Student: The target is an antitoxin SocA-like Panacea domain-containing protein: MVLLNQVSDWFLSKESMTHKKLQKLCYYAQAWYCALYNDGPLFENEIQAWVHGPVIPDLYHRYSCYGWEPIPKVDFNEGILNERVLNILDSVYSTYGPYDGDQLEASTHSETPWQNARKGLEPWEPGTEVITYKAMRDFYKALYEQGQAD

The starting design is a 72-residue minibinder: NKERRREKIEYLKFLALDYLRKYGGNAEKVVEKLKEFAEKNGISEEIVKKIVEKFAKPLKNRSKLREILKKR

Predicted structure:
Amino acid sequence: MVLLNQVSDWFLSKESMTHKKLQKLCYYAQAWYCALYNDGPLFENEIQAWVHGPVIPDLYHRYSCYGWEPIPKVDFNEGILNERVLNILDSVYSTYGPYDGDQLEASTHSETPWQNARKGLEPWEPGTEVITYKAMRDFYKALYEQGQAD
Amino acid sequence: NKERRREKIEYLKFLALDYLRKYGGNAEKVVEKLKEFAEKNGISEEIVKKIVEKFAKPLKNRSKLREILKKR
């Protein structure tokens, strides 16, 4: 288990990016970690199903001041993270990093963790339902197992 | 007016995502459904098509994640 800021700073060490993109990358890091490991979440901060996809409110409060503008690239010492964490972050960034925040939002809208936390809401209706560790684990573990089948 | 236009574009993106879910990823139908909103708000059909096409494409790098995670 690590701090959310260590995860977000790791992604920002790779490139400057919008707040929306950063949110989705941190979501995918948590989701895949939950799917693959039993030692708890990657980070403890909750993820909520907002209109524009999964959002970590603690991260929102820190970076919402940038509005639509990219958050600057930062320096990060990878030596503070263990190999398992670095492997997850590298894998997530390699897979999802080529896309912008809008494309990643669209991807999360097509997946059950977000969809199920939106149940009963109109598409434009604000909501704060938590996307649970179980919801993330179940969907992405199934996706991983499908990838194990040739 | 710039801020209003940006807000209209963001709302268009939201509608595009909602319609893509509703119409099973049928980009052509979604573009057609957005035409009235776009015309009322001064958004060109070319912009609508670019947005819808961008959102309709699946993410292609899922096999890379699968391969890296197989080492685990």

How does it sit on the target?

Tutor: The binder's helix 1 lies across target Trp68, Val51, Pro123 and Trp124. Along with helix 3, it also meets the target helix carrying Asp102 and Ala106. The following binder loop rests against target Tyr96 and Tyr99, and helix 4 reaches target Trp32, Leu36 and Tyr144. All structures and outcomes here are model predictions, untested by experiment.

Student: Binder Lys54, in helix 3, forms a salt bridge with target Asp100 and touches Gln103. After K54F, does the binder bind more or less avidly?

Tutor: Less avidly, the prediction suggests. The mutant has no reliable pose, so its contacts are unknown. Phenylalanine cannot pair with an acid, and losing that pairing is a plausible cause.

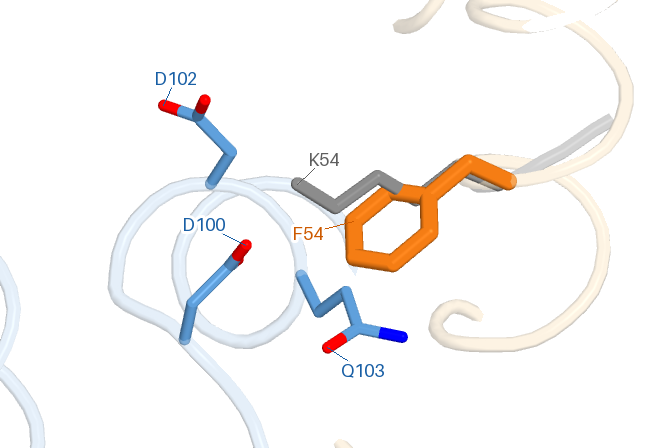
K54F laid onto the parent's pose, with the old side chain gray, the new one orange, and target Asp100, Asp102 and Gln103 blue. Here and below, any dashes link polar atoms that lie close in one sampled model; the text counts only contacts that most of the models share.

Student: Leu59, in the binder's loop, nestles against target Tyr96, Tyr99 and Ser107. I only have budget for mutants that improve binding. Does L59A qualify?

Tutor: It doesn't; predicted binding goes down, and the binder cannot be placed with confidence. Alanine is probably too short to fill the space beside the tyrosines.

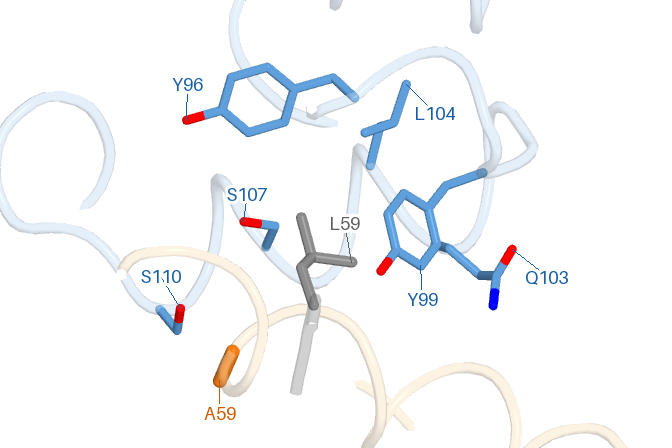
L59A laid onto the parent's pose, near target Tyr96, Tyr99 and Ser107.

Student: So if I introduce K54E, replacing the binder lysine paired with target Asp100, does binding go down?

Tutor: Yes, it is predicted to drop, with no dependable pose. Glutamate likely turns attraction into repulsion near target Asp100 and Asp102. Both replacements point to the value of a positive charge here.

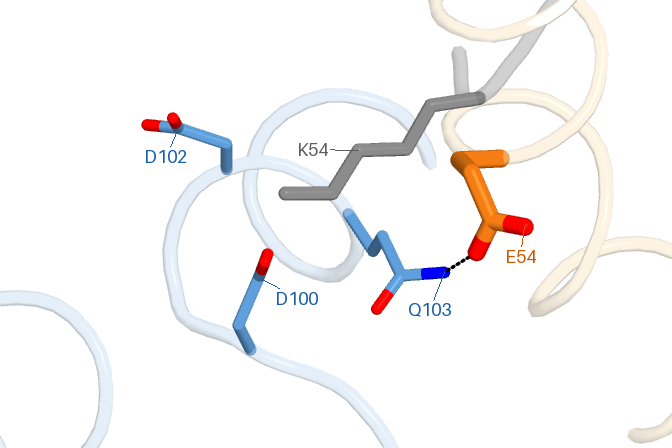
K54E beside target Asp100, Asp102 and Gln103.

Student: Binder Phe55, in helix 3, leans on target Asp102 and Ala106. If we swap in F55L, does the binder hold on any differently?

Tutor: Yes, it holds on better in the model, and this mutant becomes the parent, the design that further mutations build on. Leu55 keeps both partners, while binder Asn61 loses its packing against target Thr95. A smaller nonpolar side chain may fit this helix face more comfortably, though the contacts don't establish that.

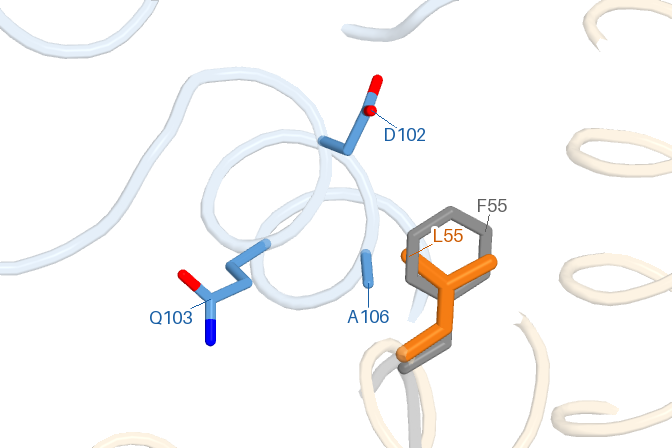
F55L against target Asp102, Gln103 and Ala106.

Student: Binder Asp18, in helix 1, touches target Pro123. Is D18K worth pursuing?

Tutor: Not for binding; the prediction is about the same, so the parent stays. Lysine touches the same proline, suggesting that charge matters little there.

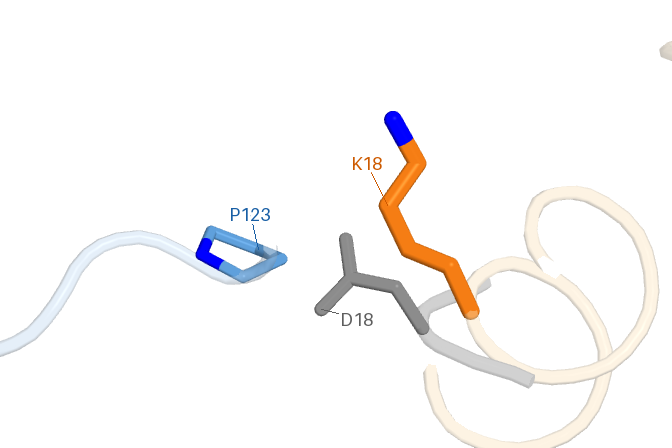
D18K next to target Pro123.

Student: In this parent, binder loop residue Arg62 forms a salt bridge with target Glu111 and contacts Leu143. Is binding more or less avid after R62Q?

Tutor: Apparently neither; modelled binding looks unchanged, and arginine stays. Glutamine keeps target Leu143 and hydrogen-bonds to Tyr96, perhaps offsetting the lost salt bridge.

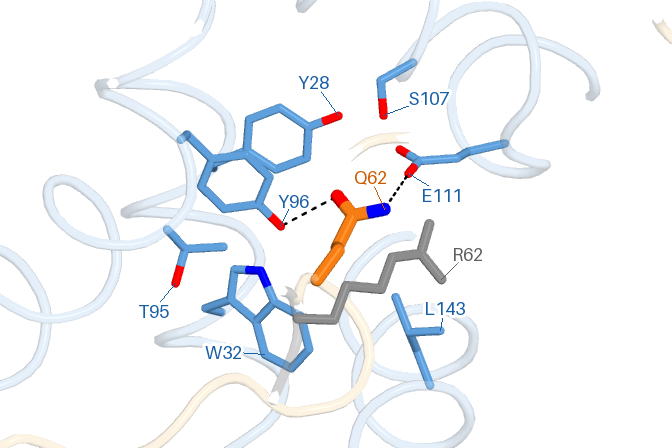
R62Q among target Tyr96, Glu111 and Leu143.

Student: Binder Leu69, in helix 4, rests on target Leu36 and Ser91. Does L69Y earn a place in my budget?

Tutor: It doesn't; computed binding is flat. Tyrosine contacts target Leu36 and Tyr144. Binder Lys64 also gains contact with target Ser94, and binder Arg66 a backbone hydrogen bond with target Tyr144, yet these additions bring no clear benefit.

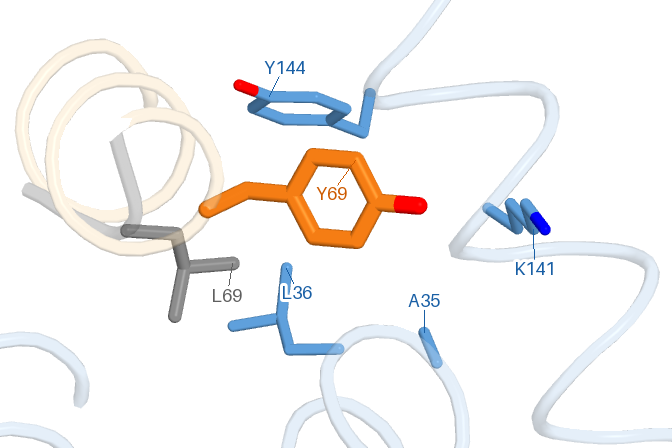
L69Y near target Leu36 and Tyr144, with the parent laid onto the mutant's pose.

Student: Back to binder Leu59, beside target Tyr96, Tyr99 and Ser107. If I introduce L59D, does binding go down?

Tutor: Yes, it is expected to drop, and no trustworthy pose emerges. Aspartate probably sacrifices nonpolar contact while putting a charge where water is scarce.

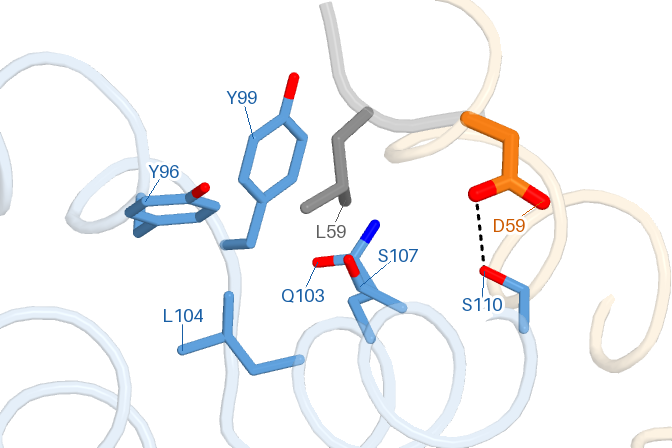
L59D beside target Tyr96, Tyr99 and Ser107.

Student: If we swap in D18W, where the binder's aspartate meets target Pro123, is the hold any different?

Tutor: Not really; it is modelled much as before, so Asp18 stays. Tryptophan still touches the proline, and binder Glu10 gains a salt bridge with target Lys20. Position 18 seems to tolerate bulk without rewarding it.

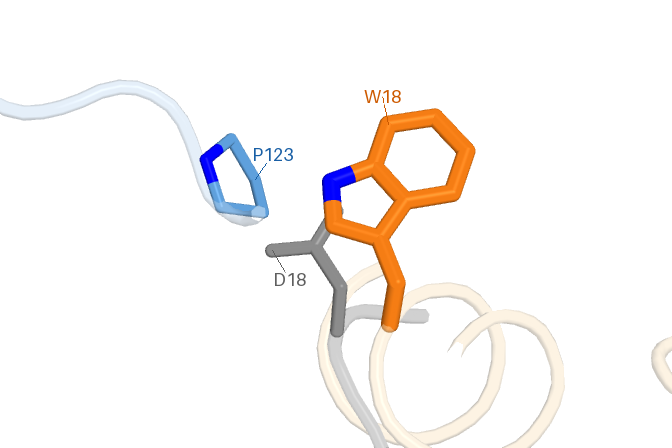
D18W next to target Pro123.

Student: Binder Phe14, in helix 1, contacts target Val51, His52, Pro123 and Trp124. Is F14K worth pursuing?

Tutor: No, it is predicted to bind worse. Lysine retains only target His52. This largely nonpolar patch probably makes a poor home for a charged group.

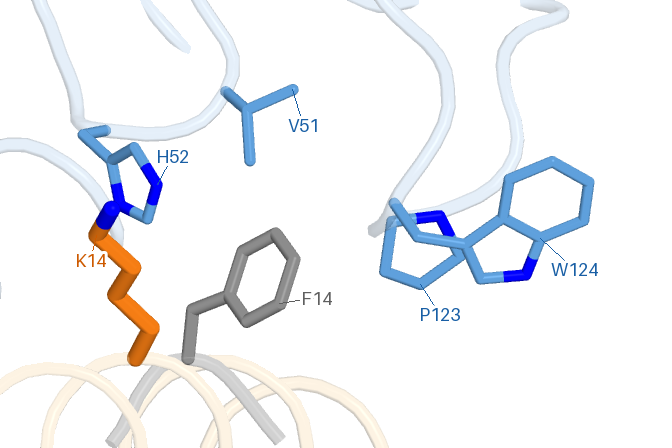
F14K among target Val51, His52, Pro123 and Trp124.

Student: Binder Leu17, a turn along the helix, lies against target Glu105, Ala106 and His109. After L17M, does it bind more or less avidly?

Tutor: More avidly, by the prediction, making this the new parent. Met17 contacts target Asp102, Glu105 and Ala106. Binder Phe14 now reaches target His109, and binder Glu10 pairs with target Lys20. Flexible methionine may let helix 1 settle better. That salt bridge also appears with D18W, so it is unlikely to explain the gain alone.

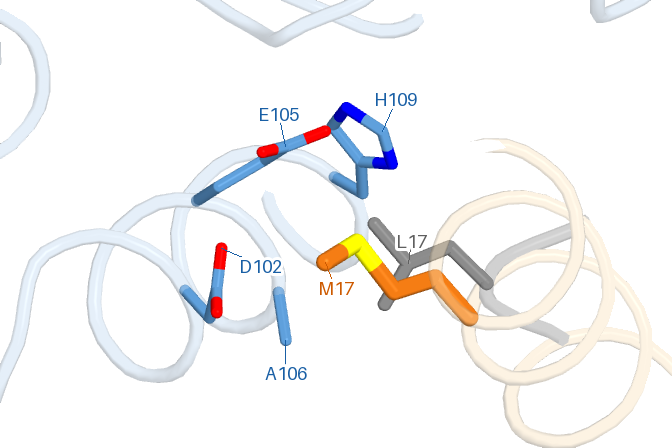
L17M against target Asp102, Glu105, Ala106 and His109.

Student: Binder Leu59 still sits against target Tyr96, Tyr99 and Ser107. Does L59I qualify for my budget?

Tutor: It qualifies; predicted binding goes up, and it becomes the parent. Isoleucine keeps the same partners. Binder Leu69 gains target Tyr144, binder Arg72 moves from target Asn87 to Leu36, hydrogen-bonding to its backbone, and binder Arg66 loses its hydrogen bond to target Gly147. Unlike alanine or aspartate, isoleucine preserves the nonpolar bulk, and branching nearer the backbone may improve the fit.

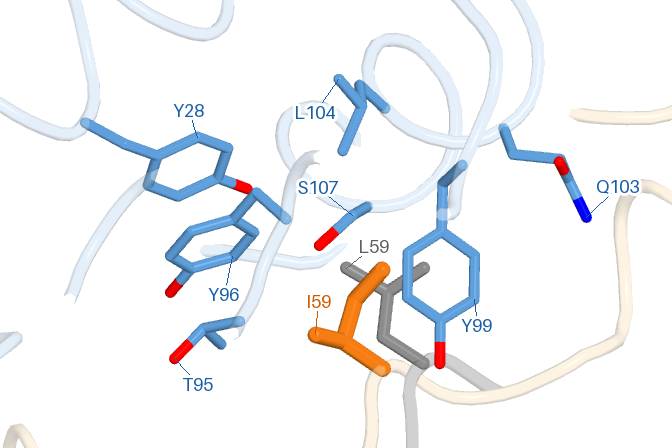
L59I among target Tyr96, Tyr99 and Ser107.

Student: Binder loop residue Asn61 now makes a backbone hydrogen bond with target Thr95. So with N61D, does binding go down?

Tutor: No, it holds steady in the model, and the parent stays. Aspartate only grazes target Thr95, and binder Arg72 loses its packing against target Leu36. Neither interaction seems decisive.

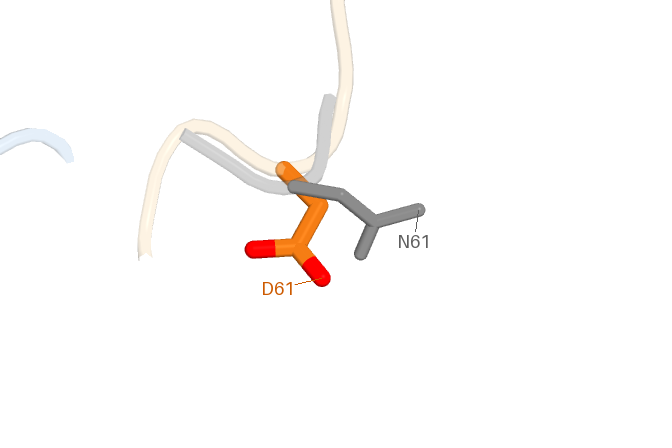
N61D, with no target residue close enough to be drawn.

Student: Binder Arg62 now forms salt bridges with target Glu111 and Asp150. If we swap R62Q into this parent, does it hold on differently?

Tutor: Not really; the computed hold is about the same, so arginine remains. Glutamine hydrogen-bonds to target Tyr96 and Glu111 and, along with binder Ser63, touches target Leu143. Binder Leu69 and Arg72 let go of target Leu36. Gains and losses may again cancel.

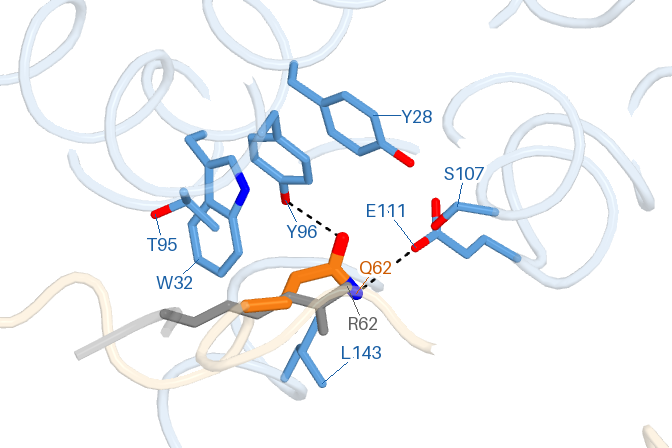
R62Q near target Tyr96, Glu111 and Leu143.

Student: In binder helix 1, Glu7 has no consistent target contact, while Phe14 touches target Val51, Pro123 and Trp124. Is the double mutant E7R with F14L worth pursuing?

Tutor: Yes, it is predicted to bind better, and both mutations enter the parent. Arg7 has no steady partner either, Leu14 contacts target Val51 and His52, and binder Met17 loses target Asp102. Leucine may suit the nonpolar patch, or arginine may help through longer-range charge effects. Neither mutation appears alone, so the credit cannot be assigned.

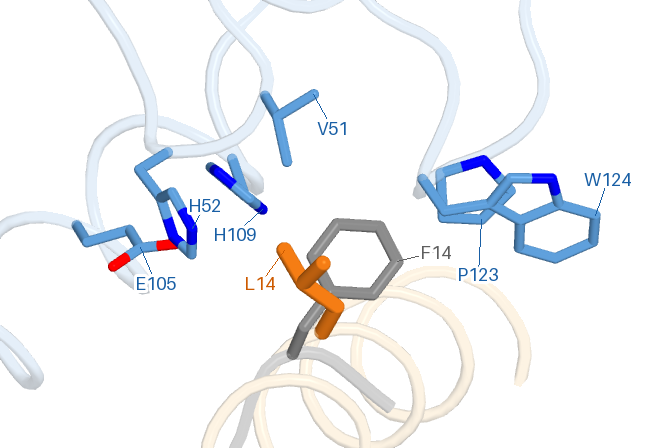
F14L among target Val51, His52, Pro123 and Trp124.

Student: Binder loop residue Lys60 makes a backbone hydrogen bond with target Tyr99. After K60E, is binding more or less avid?

Tutor: Apparently neither; predicted binding looks unchanged, and lysine stays. The bond survives, presumably because it doesn't depend on the side chain. Binder Lys64 and Ile68 gain contacts with target Ser94 and Ile88 respectively, while binder Arg62 loses its packing against target Tyr144.

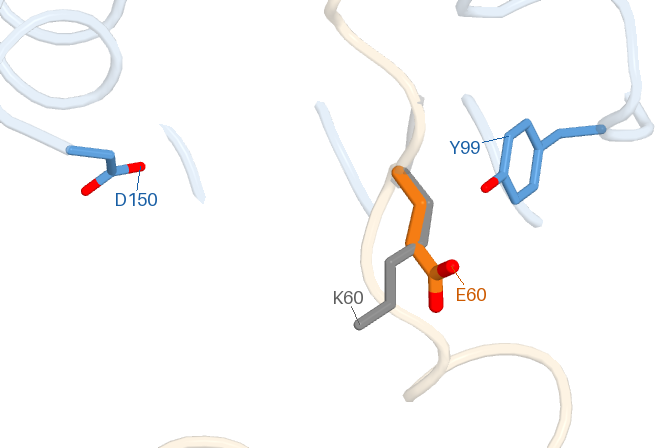
K60E near target Tyr99 and Asp150.

Student: Which design is best overall, and what does this target want from a binder?

Tutor: The best carries E7R, F14L, L17M, F55L and L59I. It is predicted to bind far better than the start, with a confidently modelled interface: NKERRRRKIEYLKLLAMDYLRKYGGNAEKVVEKLKEFAEKNGISEEIVKKIVEKLAKPIKNRSKLREILKKR

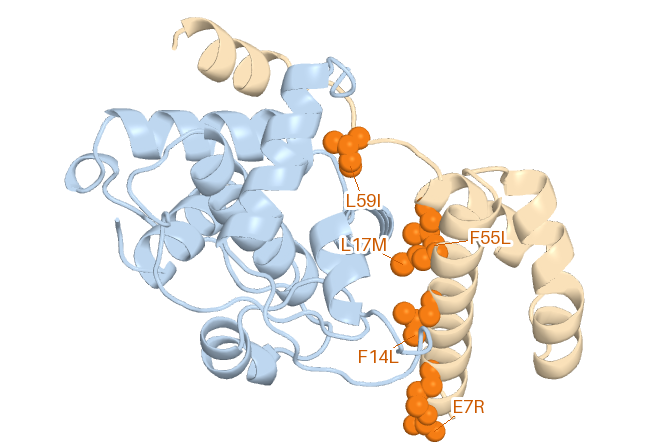
The final complex, with the target pale blue, the binder pale orange, and the side chains changed by E7R, F14L, L17M, F55L and L59I as orange spheres.

Tutor: The predictions favor well-fitted, medium-sized nonpolar side chains on the binder: Ile59 against target Tyr96 and Tyr99, Leu55 and Met17 around target Ala106, and Leu14, supported only together with Arg7, against target Val51 and His52. They also favor keeping binder Lys54 opposite target Asp100.

They disfavor alanine or aspartate at binder position 59, lysine at 14, and phenylalanine or glutamate at 54. Binder positions 18, 60, 61, 62 and 69 accept the mutations tried without clear gain. This target appears to reward refining the shape of existing nonpolar contacts while preserving the Lys54 salt bridge.